The starting design is a 63-residue minibinder whose three helices lie against a MarR family winged helix-turn-helix transcriptional regulator from Bacillota.

Target: MDAPDKKEFIFGSIFLLANRLQVLGDRWDSDITMKQWFLIVMIAQFKESPPTLSEVAEFMGSSRQNVKQLALKLQKRNFLCIEKDAKDSRALRLLLTEECQEFFLKRQEREQAFLAELYKGISETRLNEVYQGIYQLGENVFEMDEKSKGGKRI

Starting design: MKTYKELYEEFRDEAYDAIKRNGAKDADKKYEIVLEVYERYKKEGITESAFFSVLLGASILYR

Modelled complex:
């Protein structure tokens, strides 16, 4: 017996949940949008030097124009600074401020309450399985992406 | 006295160095390594959001 599996449901649900969570989070947080939050998270990953706008755009899978618009709003809020690169004046670097980090520290209890509600009804065992599944999907997408670039050569 | 930004950066950098040194490719191993570092920094005020951020970065940057 060959019953339909859950792959297509999970695939479609990723898109639906991303959109619904953005709408929900934007209403929940009057200070920053979910897209602005995600930009901050992506910038925070860079270790050696503040990333360029292009590096962040590629890292998060968004266009340079979209990243710039989000960064300008965050700069207006004093959550980040947009600076010209010292060696290449065409490159813009994104630097998170102390005020940005203090904002997230101060709201951690509110964030934890939101997450507790979001994950209500999911056991620890199921949470670990979801973590493993999401991780593997991320690896597969990266590998497929790399293959599509290599397959176009020549 | 350290700012929270400086504390976050220390946590992130130590966790990334531990991942790189270990060569961890496995999702559970990366989680364990970042958790080990987090437990030390939690006492200094590192949050669960910082743990998430660093684990996410490790999964993208150190495949």
């Amino acid at each position: 017996m060959d019953a339909p599996d859950k792959k297509e449901f999970i695939f479609g649900s990723i898109f639906l949940l991303a959109n619904r969570l953005q709408v929900l989070g934007d209403r929940w947080d009057s200070d920053i949008t979910m897209k602005q939050w995600f930009l901050i998270v992506m910038i925070a990953q860079f270790k050696e030097s503040p990333p360029t706008l292009s590096e962040v755009a590629e890292f998060m899978g968004s266009s340079r124009q979209n990243v710039k618009q989000l960064a300008l709003k965050l700069q207006k809020r004093n959550f980040l600074c947009i600076e010209k690169d010292a060696k290449d004046s065409r490159a813009l670097r994104l630097l998170l401020t102390e005020e940005c980090q203090e904002f997230f520290l101060k709201r951690q209890e509110r964030e934890q309450a939101f997450l507790a509600e979001l994950y209500k009804g999911i056991s620890e065992t199921r949470l670990n399985e979801v973590y493993q599944g999401i991780y593997q999907l991320g690896e597969n997408v990266f590998e497929m992406d790399e293959k599509s670039k290599g397959g176009k050569r020549i | 006295m350290k700012t929270y930004k400086e504390l976050y950066e220390e946590f992130r950098d130590e966790a990334y160095d531990a991942i790189k040194r270990n060569g961890a490719k496995d999702a559970d191993k990366k989680y364990e390594i970042v958790l080990e570092v987090y437990e030390r920094y939690k006492k200094e005020g590192i949050t669960e959001s910082a743990f998430f951020s660093v684990l996410l970065g490790a999964s993208i940057l150190y495949r």

The structures and binding effects described here are computed, so they are plausible estimates rather than measurements.

Binder helix 1 runs past target Ala44 to Lys47 and target Glu98 to Leu105. Helix 2 meets target Tyr131, Gln132 and Tyr135. Helix 3 begins near target Glu111 and Gln112, then crosses the target's hydrophobic Trp37, Met42 and Phe59. Each candidate is made from, and compared with, the parent sequence, meaning the best design so far.

The first candidate is Thr47Gly, in the loop before helix 3, where threonine rests against target Gln108. The prediction places it above the parent sequence, and it is carried forward. Glycine only grazes Gln108, but binder Glu48 gains a hydrogen bond to target Gln112. A more flexible loop may let helix 3 settle better.

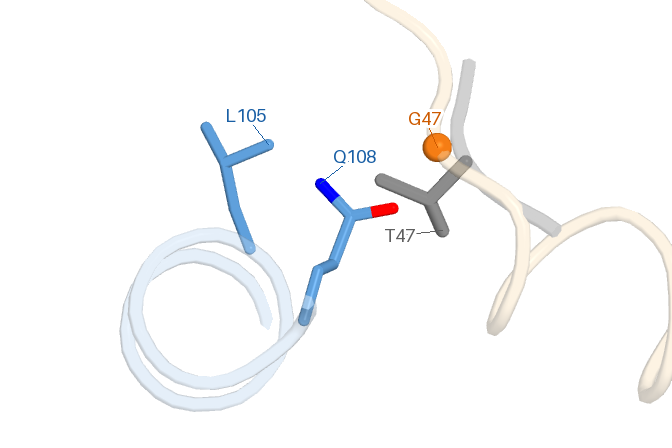
Thr47Gly beside target Leu105 and Gln108, with the old side chain gray, the new one orange and target residues blue. Throughout, dashed lines are the polar contacts of just the one model drawn; only those that persist from model to model count as bonds in the text.

Lys5Arg changes a helix 1 residue that touches target Glu98 and Gln101. This form is predicted to perform worse than the parent sequence. Arginine makes a salt bridge with Glu98, but the backbone hydrogen bond to that residue disappears. An exposed charge pair may not repay that loss.

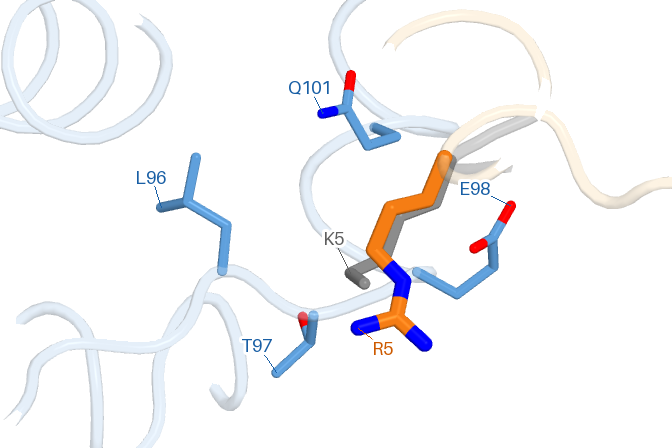
Lys5Arg with target Leu96, Thr97, Glu98 and Gln101.

Arg12Tyr and Phe52Leu come together. In helix 1, Arg12 hydrogen bonds to the target backbone at Ala44 and Phe46; in helix 3, Phe52 lies against target Trp37 and Val41. The interface is expected to become far weaker. No reliable pose emerges, so new contacts are unknown, and either substitution could be responsible.

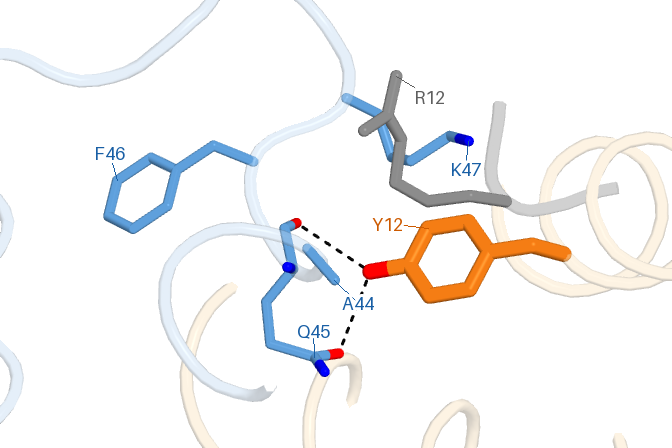
Arg12Tyr with target Ala44, Gln45, Phe46 and Lys47.

Gly47Pro returns to the loop glycine that skims target Gln108. Relative to the parent sequence, it makes the modelled interaction weaker. Proline sits closer against Gln108, while binder Ser49 loses its hydrogen bond to target Glu111. With both threonine and proline behind glycine, backbone freedom seems more useful here than side-chain contact.

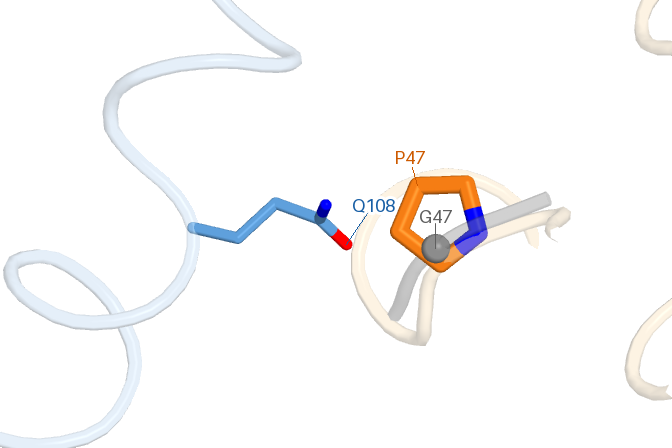
Gly47Pro next to target Gln108.

Ser49Ile and Arg63His alter opposite ends of helix 3. Ser49 hydrogen bonds to target Glu111, while the terminal Arg63 touches target Phe142 and forms a salt bridge with target Glu139. The variant shows poorer predicted binding. Isoleucine touches Glu111 without bonding, and histidine trades the salt bridge for a hydrogen bond. Placing a nonpolar group against a carboxylate is one plausible cost, though the effects are not separated.

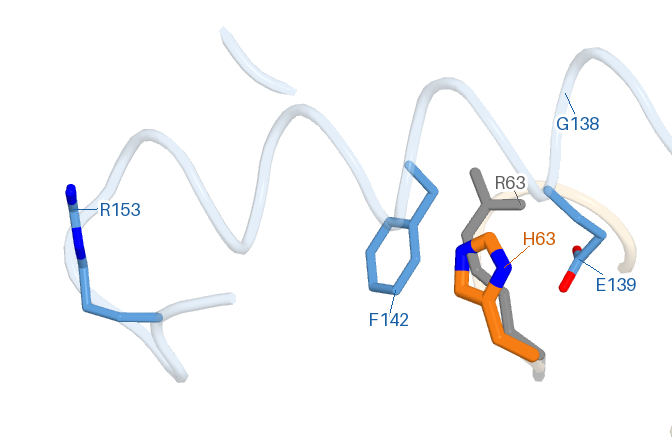
Arg63His with target Gly138, Glu139, Phe142 and Arg153.

Tyr16His and Ser59Phe replace a helix 1 tyrosine bonded to target Gln45 and a helix 3 serine touching target Tyr135. The calculation ranks the pair above the parent sequence, and both are kept. His16 hardly reaches Gln45, but binder Phe59 spreads across target Tyr135, Gly138 and Phe142, and binder Ile60 now meets target Met42. The added hydrophobic burial may outweigh the loss of the Gln45 bond and of binder Arg63's salt bridge, although neither substitution is tested alone.

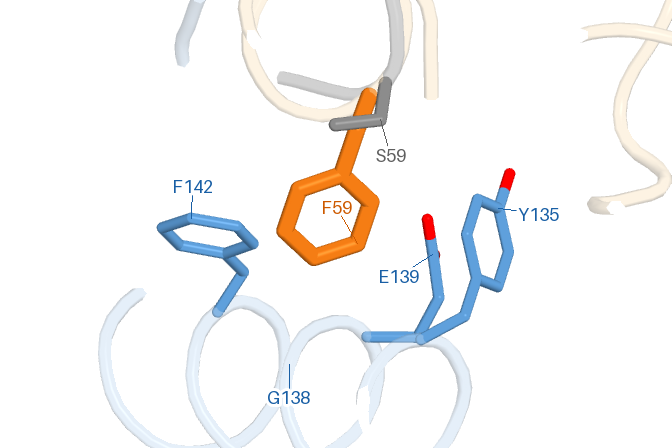
Ser59Phe with target Tyr135, Gly138, Glu139 and Phe142.

Ser49Asn and Leu61Ile both lie in helix 3, where serine bonds to target Glu111 and leucine contacts target Gln45 and Phe59. This form is predicted to outperform the parent sequence, and it becomes the new parent. Asn49 retains the Glu111 bond and adds hydrogen bonds to target Gln108 and the backbone of target Phe104. Ile61 keeps only target Phe59. Asparagine's amide, both donor and acceptor, appears to suit this polar patch, but isoleucine may share the credit.

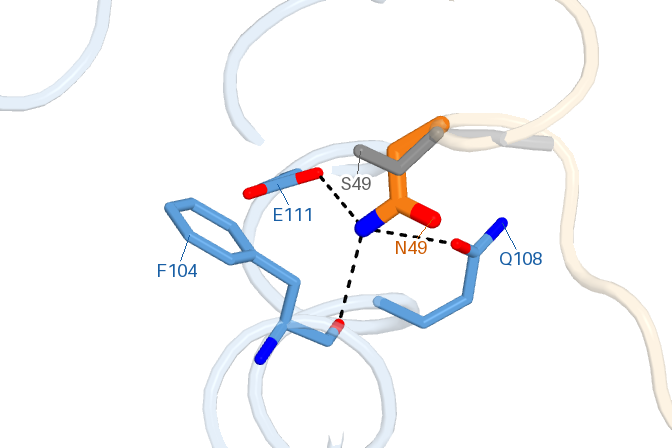
Ser49Asn among target Phe104, Gln108 and Glu111.

Glu48Arg reverses a charge at the start of helix 3, where glutamate bonds to target Gln112 and, through its backbone, to target Gln108. The interface is expected to weaken. Arginine preserves both bonds, so the contacts do not explain the result. One possibility is that positive charge is less favorable at a helix's amino end.

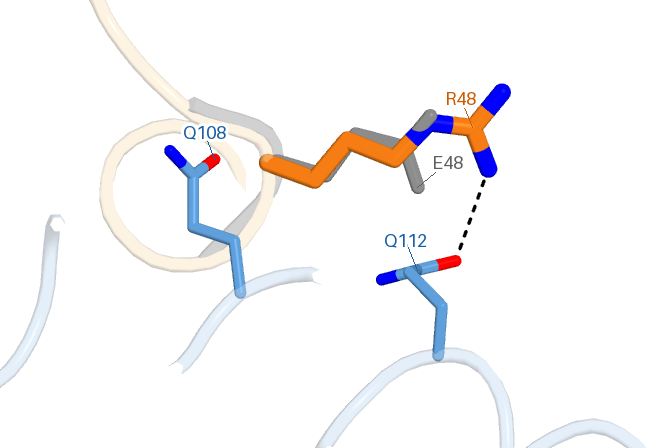
Glu48Arg beside target Gln108 and Gln112.

Lys25Leu changes the loop before helix 2, at a residue whose backbone bonds to target Tyr135. The computed interaction is about as strong as before, and the parent sequence stays. Leucine keeps that bond, which suggests the side chain contributes little.

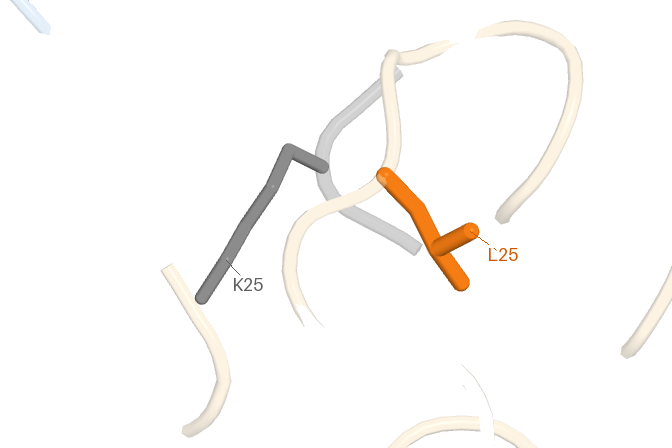
Lys25Leu, with no target residue near enough to draw.

Ala27Val is paired with Leu56Tyr. In helix 2, Ala27 nestles against target Tyr131 and Tyr135, its backbone bonded to Tyr131; in helix 3, Leu56 brushes target Phe38, Val41 and Met42. The variant shows much poorer predicted binding. Tyr56 engages those neighbors more fully, but Val27 loses the backbone bond, and binder Phe52 and Leu55 lose contact with target Val41 and Tyr131, respectively. Extra bulk at either site may push the surfaces out of register.

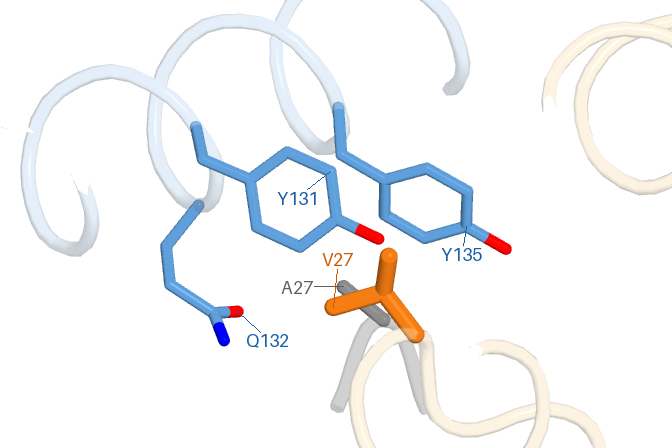
Ala27Val with target Tyr131, Gln132 and Tyr135.

Ala27Leu and Asp28Asn change that same alanine against the target tyrosines and its neighbor, which bonds to target Gln132. The prediction puts this candidate far below the parent sequence. Asn28 keeps its bond, whereas Leu27 loses the backbone bond to target Tyr131. The resemblance to valine points to crowding at position 27, without clearing Asp28Asn.

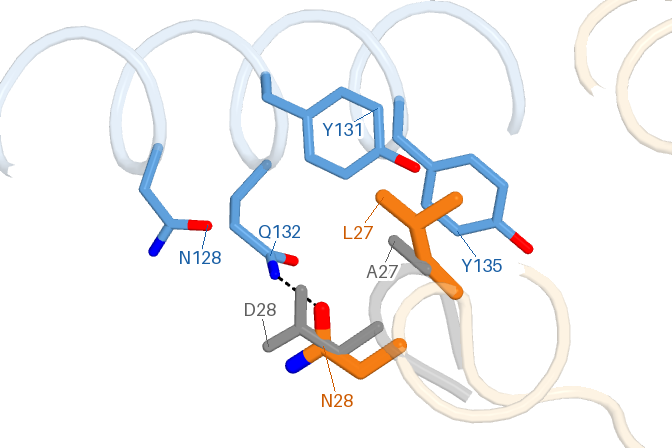
Ala27Leu and Asp28Asn with target Asn128, Tyr131, Gln132 and Tyr135.

Arg12Gln with Ala27Leu alters the residues bonded to the target's Ala44 and Phe46 backbone and to its Tyr131. This form is predicted to perform far worse than the parent sequence. Its placement is too uncertain to read contacts from; shorter reach at position 12 and crowding at 27 are both plausible causes.

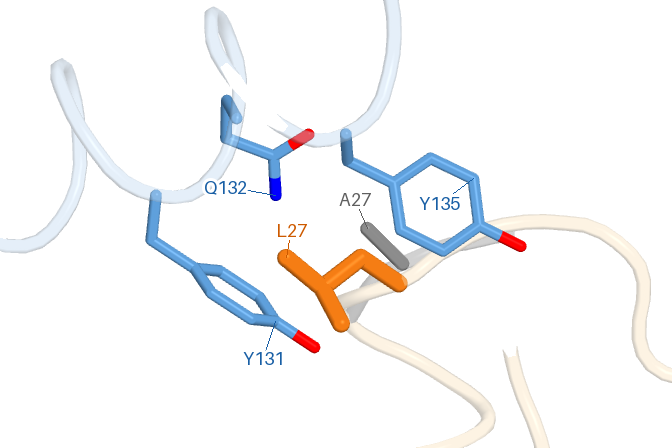
Ala27Leu, with the variant laid onto the parent's pose, beside target Tyr131, Gln132 and Tyr135.

Tyr8Arg and Arg12Ser sit a turn apart on helix 1. Tyr8 leans on target Ala44 and Gln101, while Arg12 bonds to the target backbone on either side of Gln45. The modelled interface becomes much weaker. Both new side chains make only glancing contact. Serine is probably too short to reach the backbone, and an arginine at position 8 does not restore those bonds, though losing the tyrosine ring may also matter.

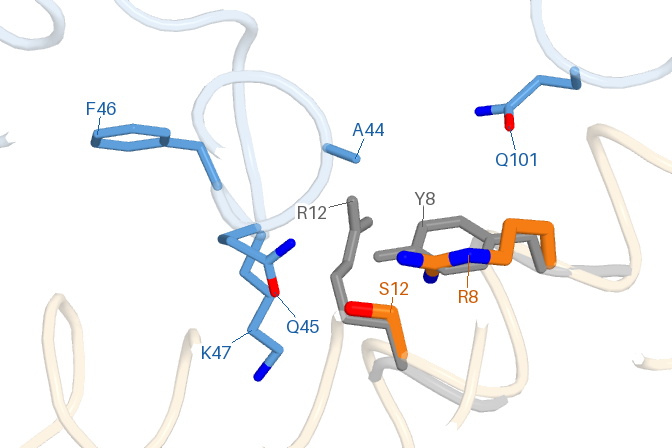
Tyr8Arg and Arg12Ser with target Ala44 to Lys47 and Gln101.

Lys25Tyr and Glu48Tyr replace the loop lysine whose backbone bonds to target Tyr135 and the glutamate bonded to target Gln108 and Gln112. Together they weaken the predicted interaction. The backbone bonds survive, but Tyr48 lies against Gln112 without a hydrogen bond, which may account for part of the decline.

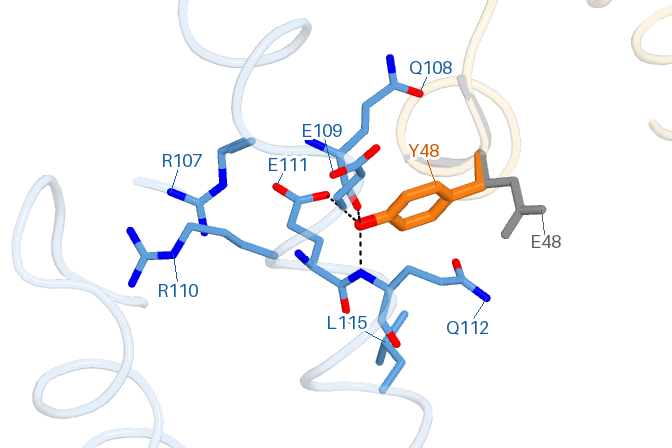
Glu48Tyr with target Arg107 to Gln112 and Leu115.

Ile61Met and Arg63Met change the binder's carboxyl end, where isoleucine touches target Phe59 and arginine touches target Glu139 and Phe142. The variant shows far poorer computed binding. The methionines keep those contacts, and Met61 adds target Gln45 and Phe46, yet binder Glu48, Phe52 and Leu55 all lose packing. Helix 3 may shift to accommodate one or both changes.

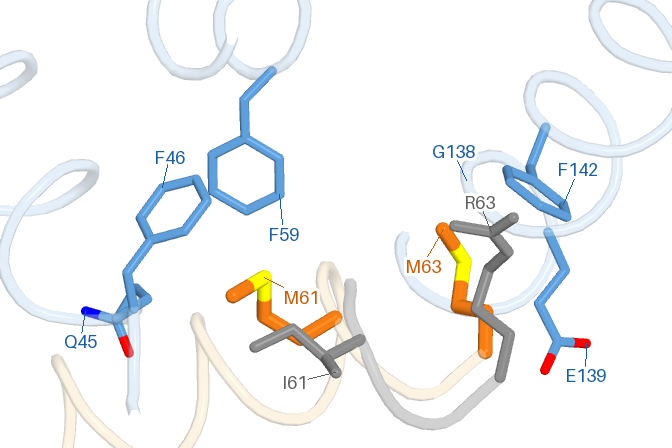
Ile61Met and Arg63Met with target Gln45, Phe46, Phe59, Glu139 and Phe142.

Lys30Tyr replaces a helix 2 lysine that lies along target Tyr135 and hydrogen bonds to it. The calculation places it far below the parent sequence. Tyrosine still touches Tyr135 but makes no bond, and binder Phe52 and Leu55 come away from their hydrophobic partners. A rigid ring probably cannot reproduce lysine's combination of slim chain and polar tip.

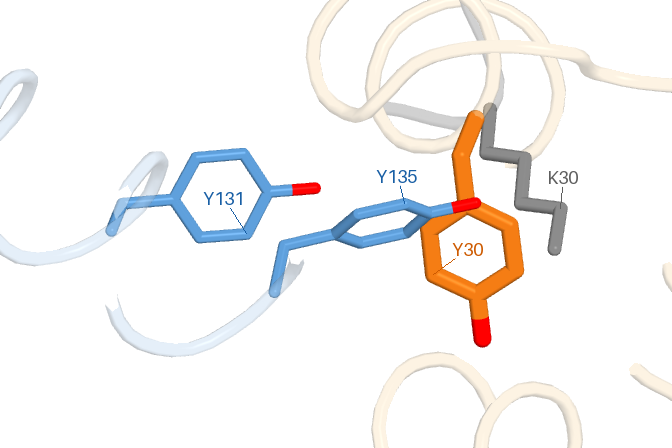
Lys30Tyr beside target Tyr131 and Tyr135.

Tyr31Phe and Glu48Asp change a helix 2 tyrosine that grazes target Tyr131 and the glutamate that both bonds to and rests on target Gln112. This form is expected to perform worse than the parent sequence. Phe31 sits more closely on Tyr131, while binder Leu55 loses it. Asp48 keeps the hydrogen bonds but no longer lies against Gln112, so length may matter as well as charge, although either change could be at fault.

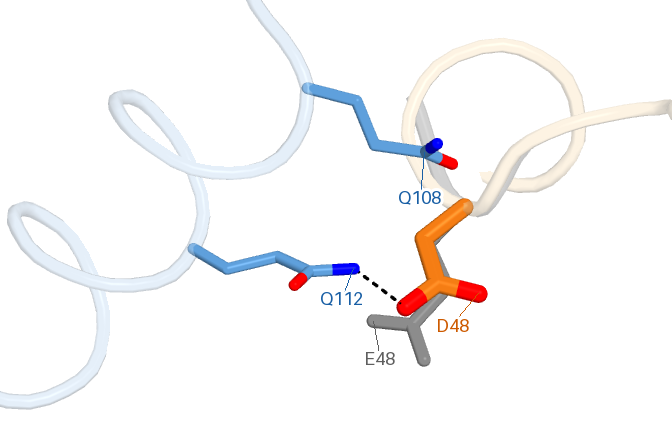
Glu48Asp with target Gln108 and Gln112.

Ile60Leu changes a helix 3 residue set among target Met42, Phe59 and Phe142. The interface is predicted to become neither appreciably stronger nor weaker, and the parent sequence is retained. Leucine meets the same residues, suggesting that this hydrophobic site accepts either shape.

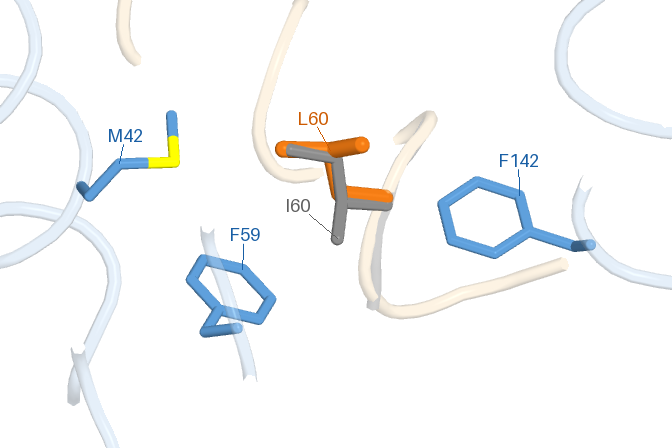
Ile60Leu among target Met42, Phe59 and Phe142.

Glu48Tyr alone replaces the glutamate bonded to target Gln108 and Gln112. Relative to the parent sequence, it makes the modelled interaction far weaker. The Gln112 hydrogen bond is lost, as are contacts from binder Phe52 to target Val41 and binder Ile60 to target Phe142. The ring may disturb the seating of helix 3. Why the decline is smaller alongside Lys25Tyr is unclear.

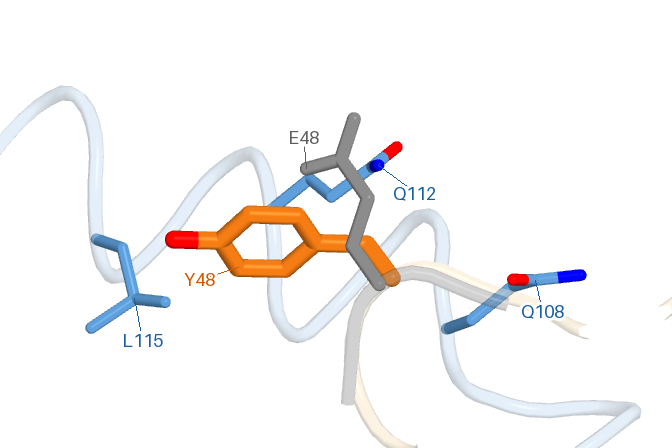
Glu48Tyr with target Gln108, Gln112 and Leu115.

The best design carries Tyr16His, Thr47Gly, Ser49Asn, Ser59Phe and Leu61Ile. It is predicted to bind far better than the starting design, with a confidently modelled interface.

Final design: MKTYKELYEEFRDEAHDAIKRNGAKDADKKYEIVLEVYERYKKEGIGENAFFSVLLGAFIIYR

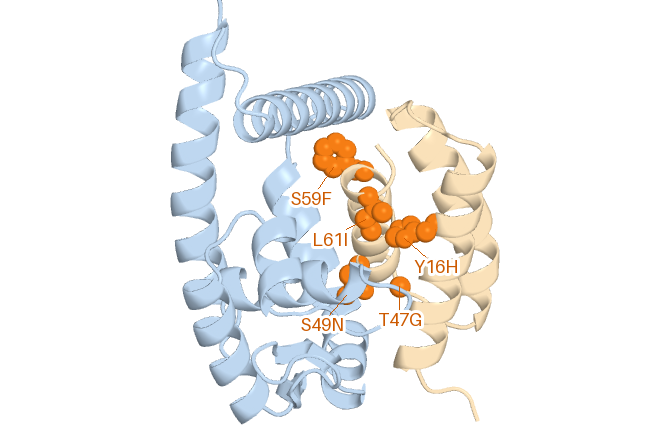
The final complex, target pale blue and binder pale orange, with side chains that differ from the start as orange spheres.

The predictions favor a binder that covers the target's hydrophobic surface and secures it with well-fitted hydrogen bonds. On helix 1, that means Tyr8 against target Ala44 and the long Arg12 reaching the target backbone. On helix 2, it means a small Ala27 and a flexible Lys30 at target Tyr131 and Tyr135. Entering helix 3, the preference is for Gly47, then Glu48 and Asn49 to bond with target Gln108, Glu111 and Gln112. Farther along, binder Phe52 covers target Trp37 and Val41, binder Phe59 spans target Tyr135 to Phe142, and isoleucine or leucine serves at position 60. The evidence is most direct for binder positions 30, 47, 48 and 60, since the others changed only in pairs.

The predictions argue against enlarging binder position 27, replacing Arg12 or Glu48, stiffening the loop at 47, or putting tyrosine at 30. A new local contact is a poor guide by itself, because several candidates gain one while losing contacts elsewhere and are predicted to bind less well.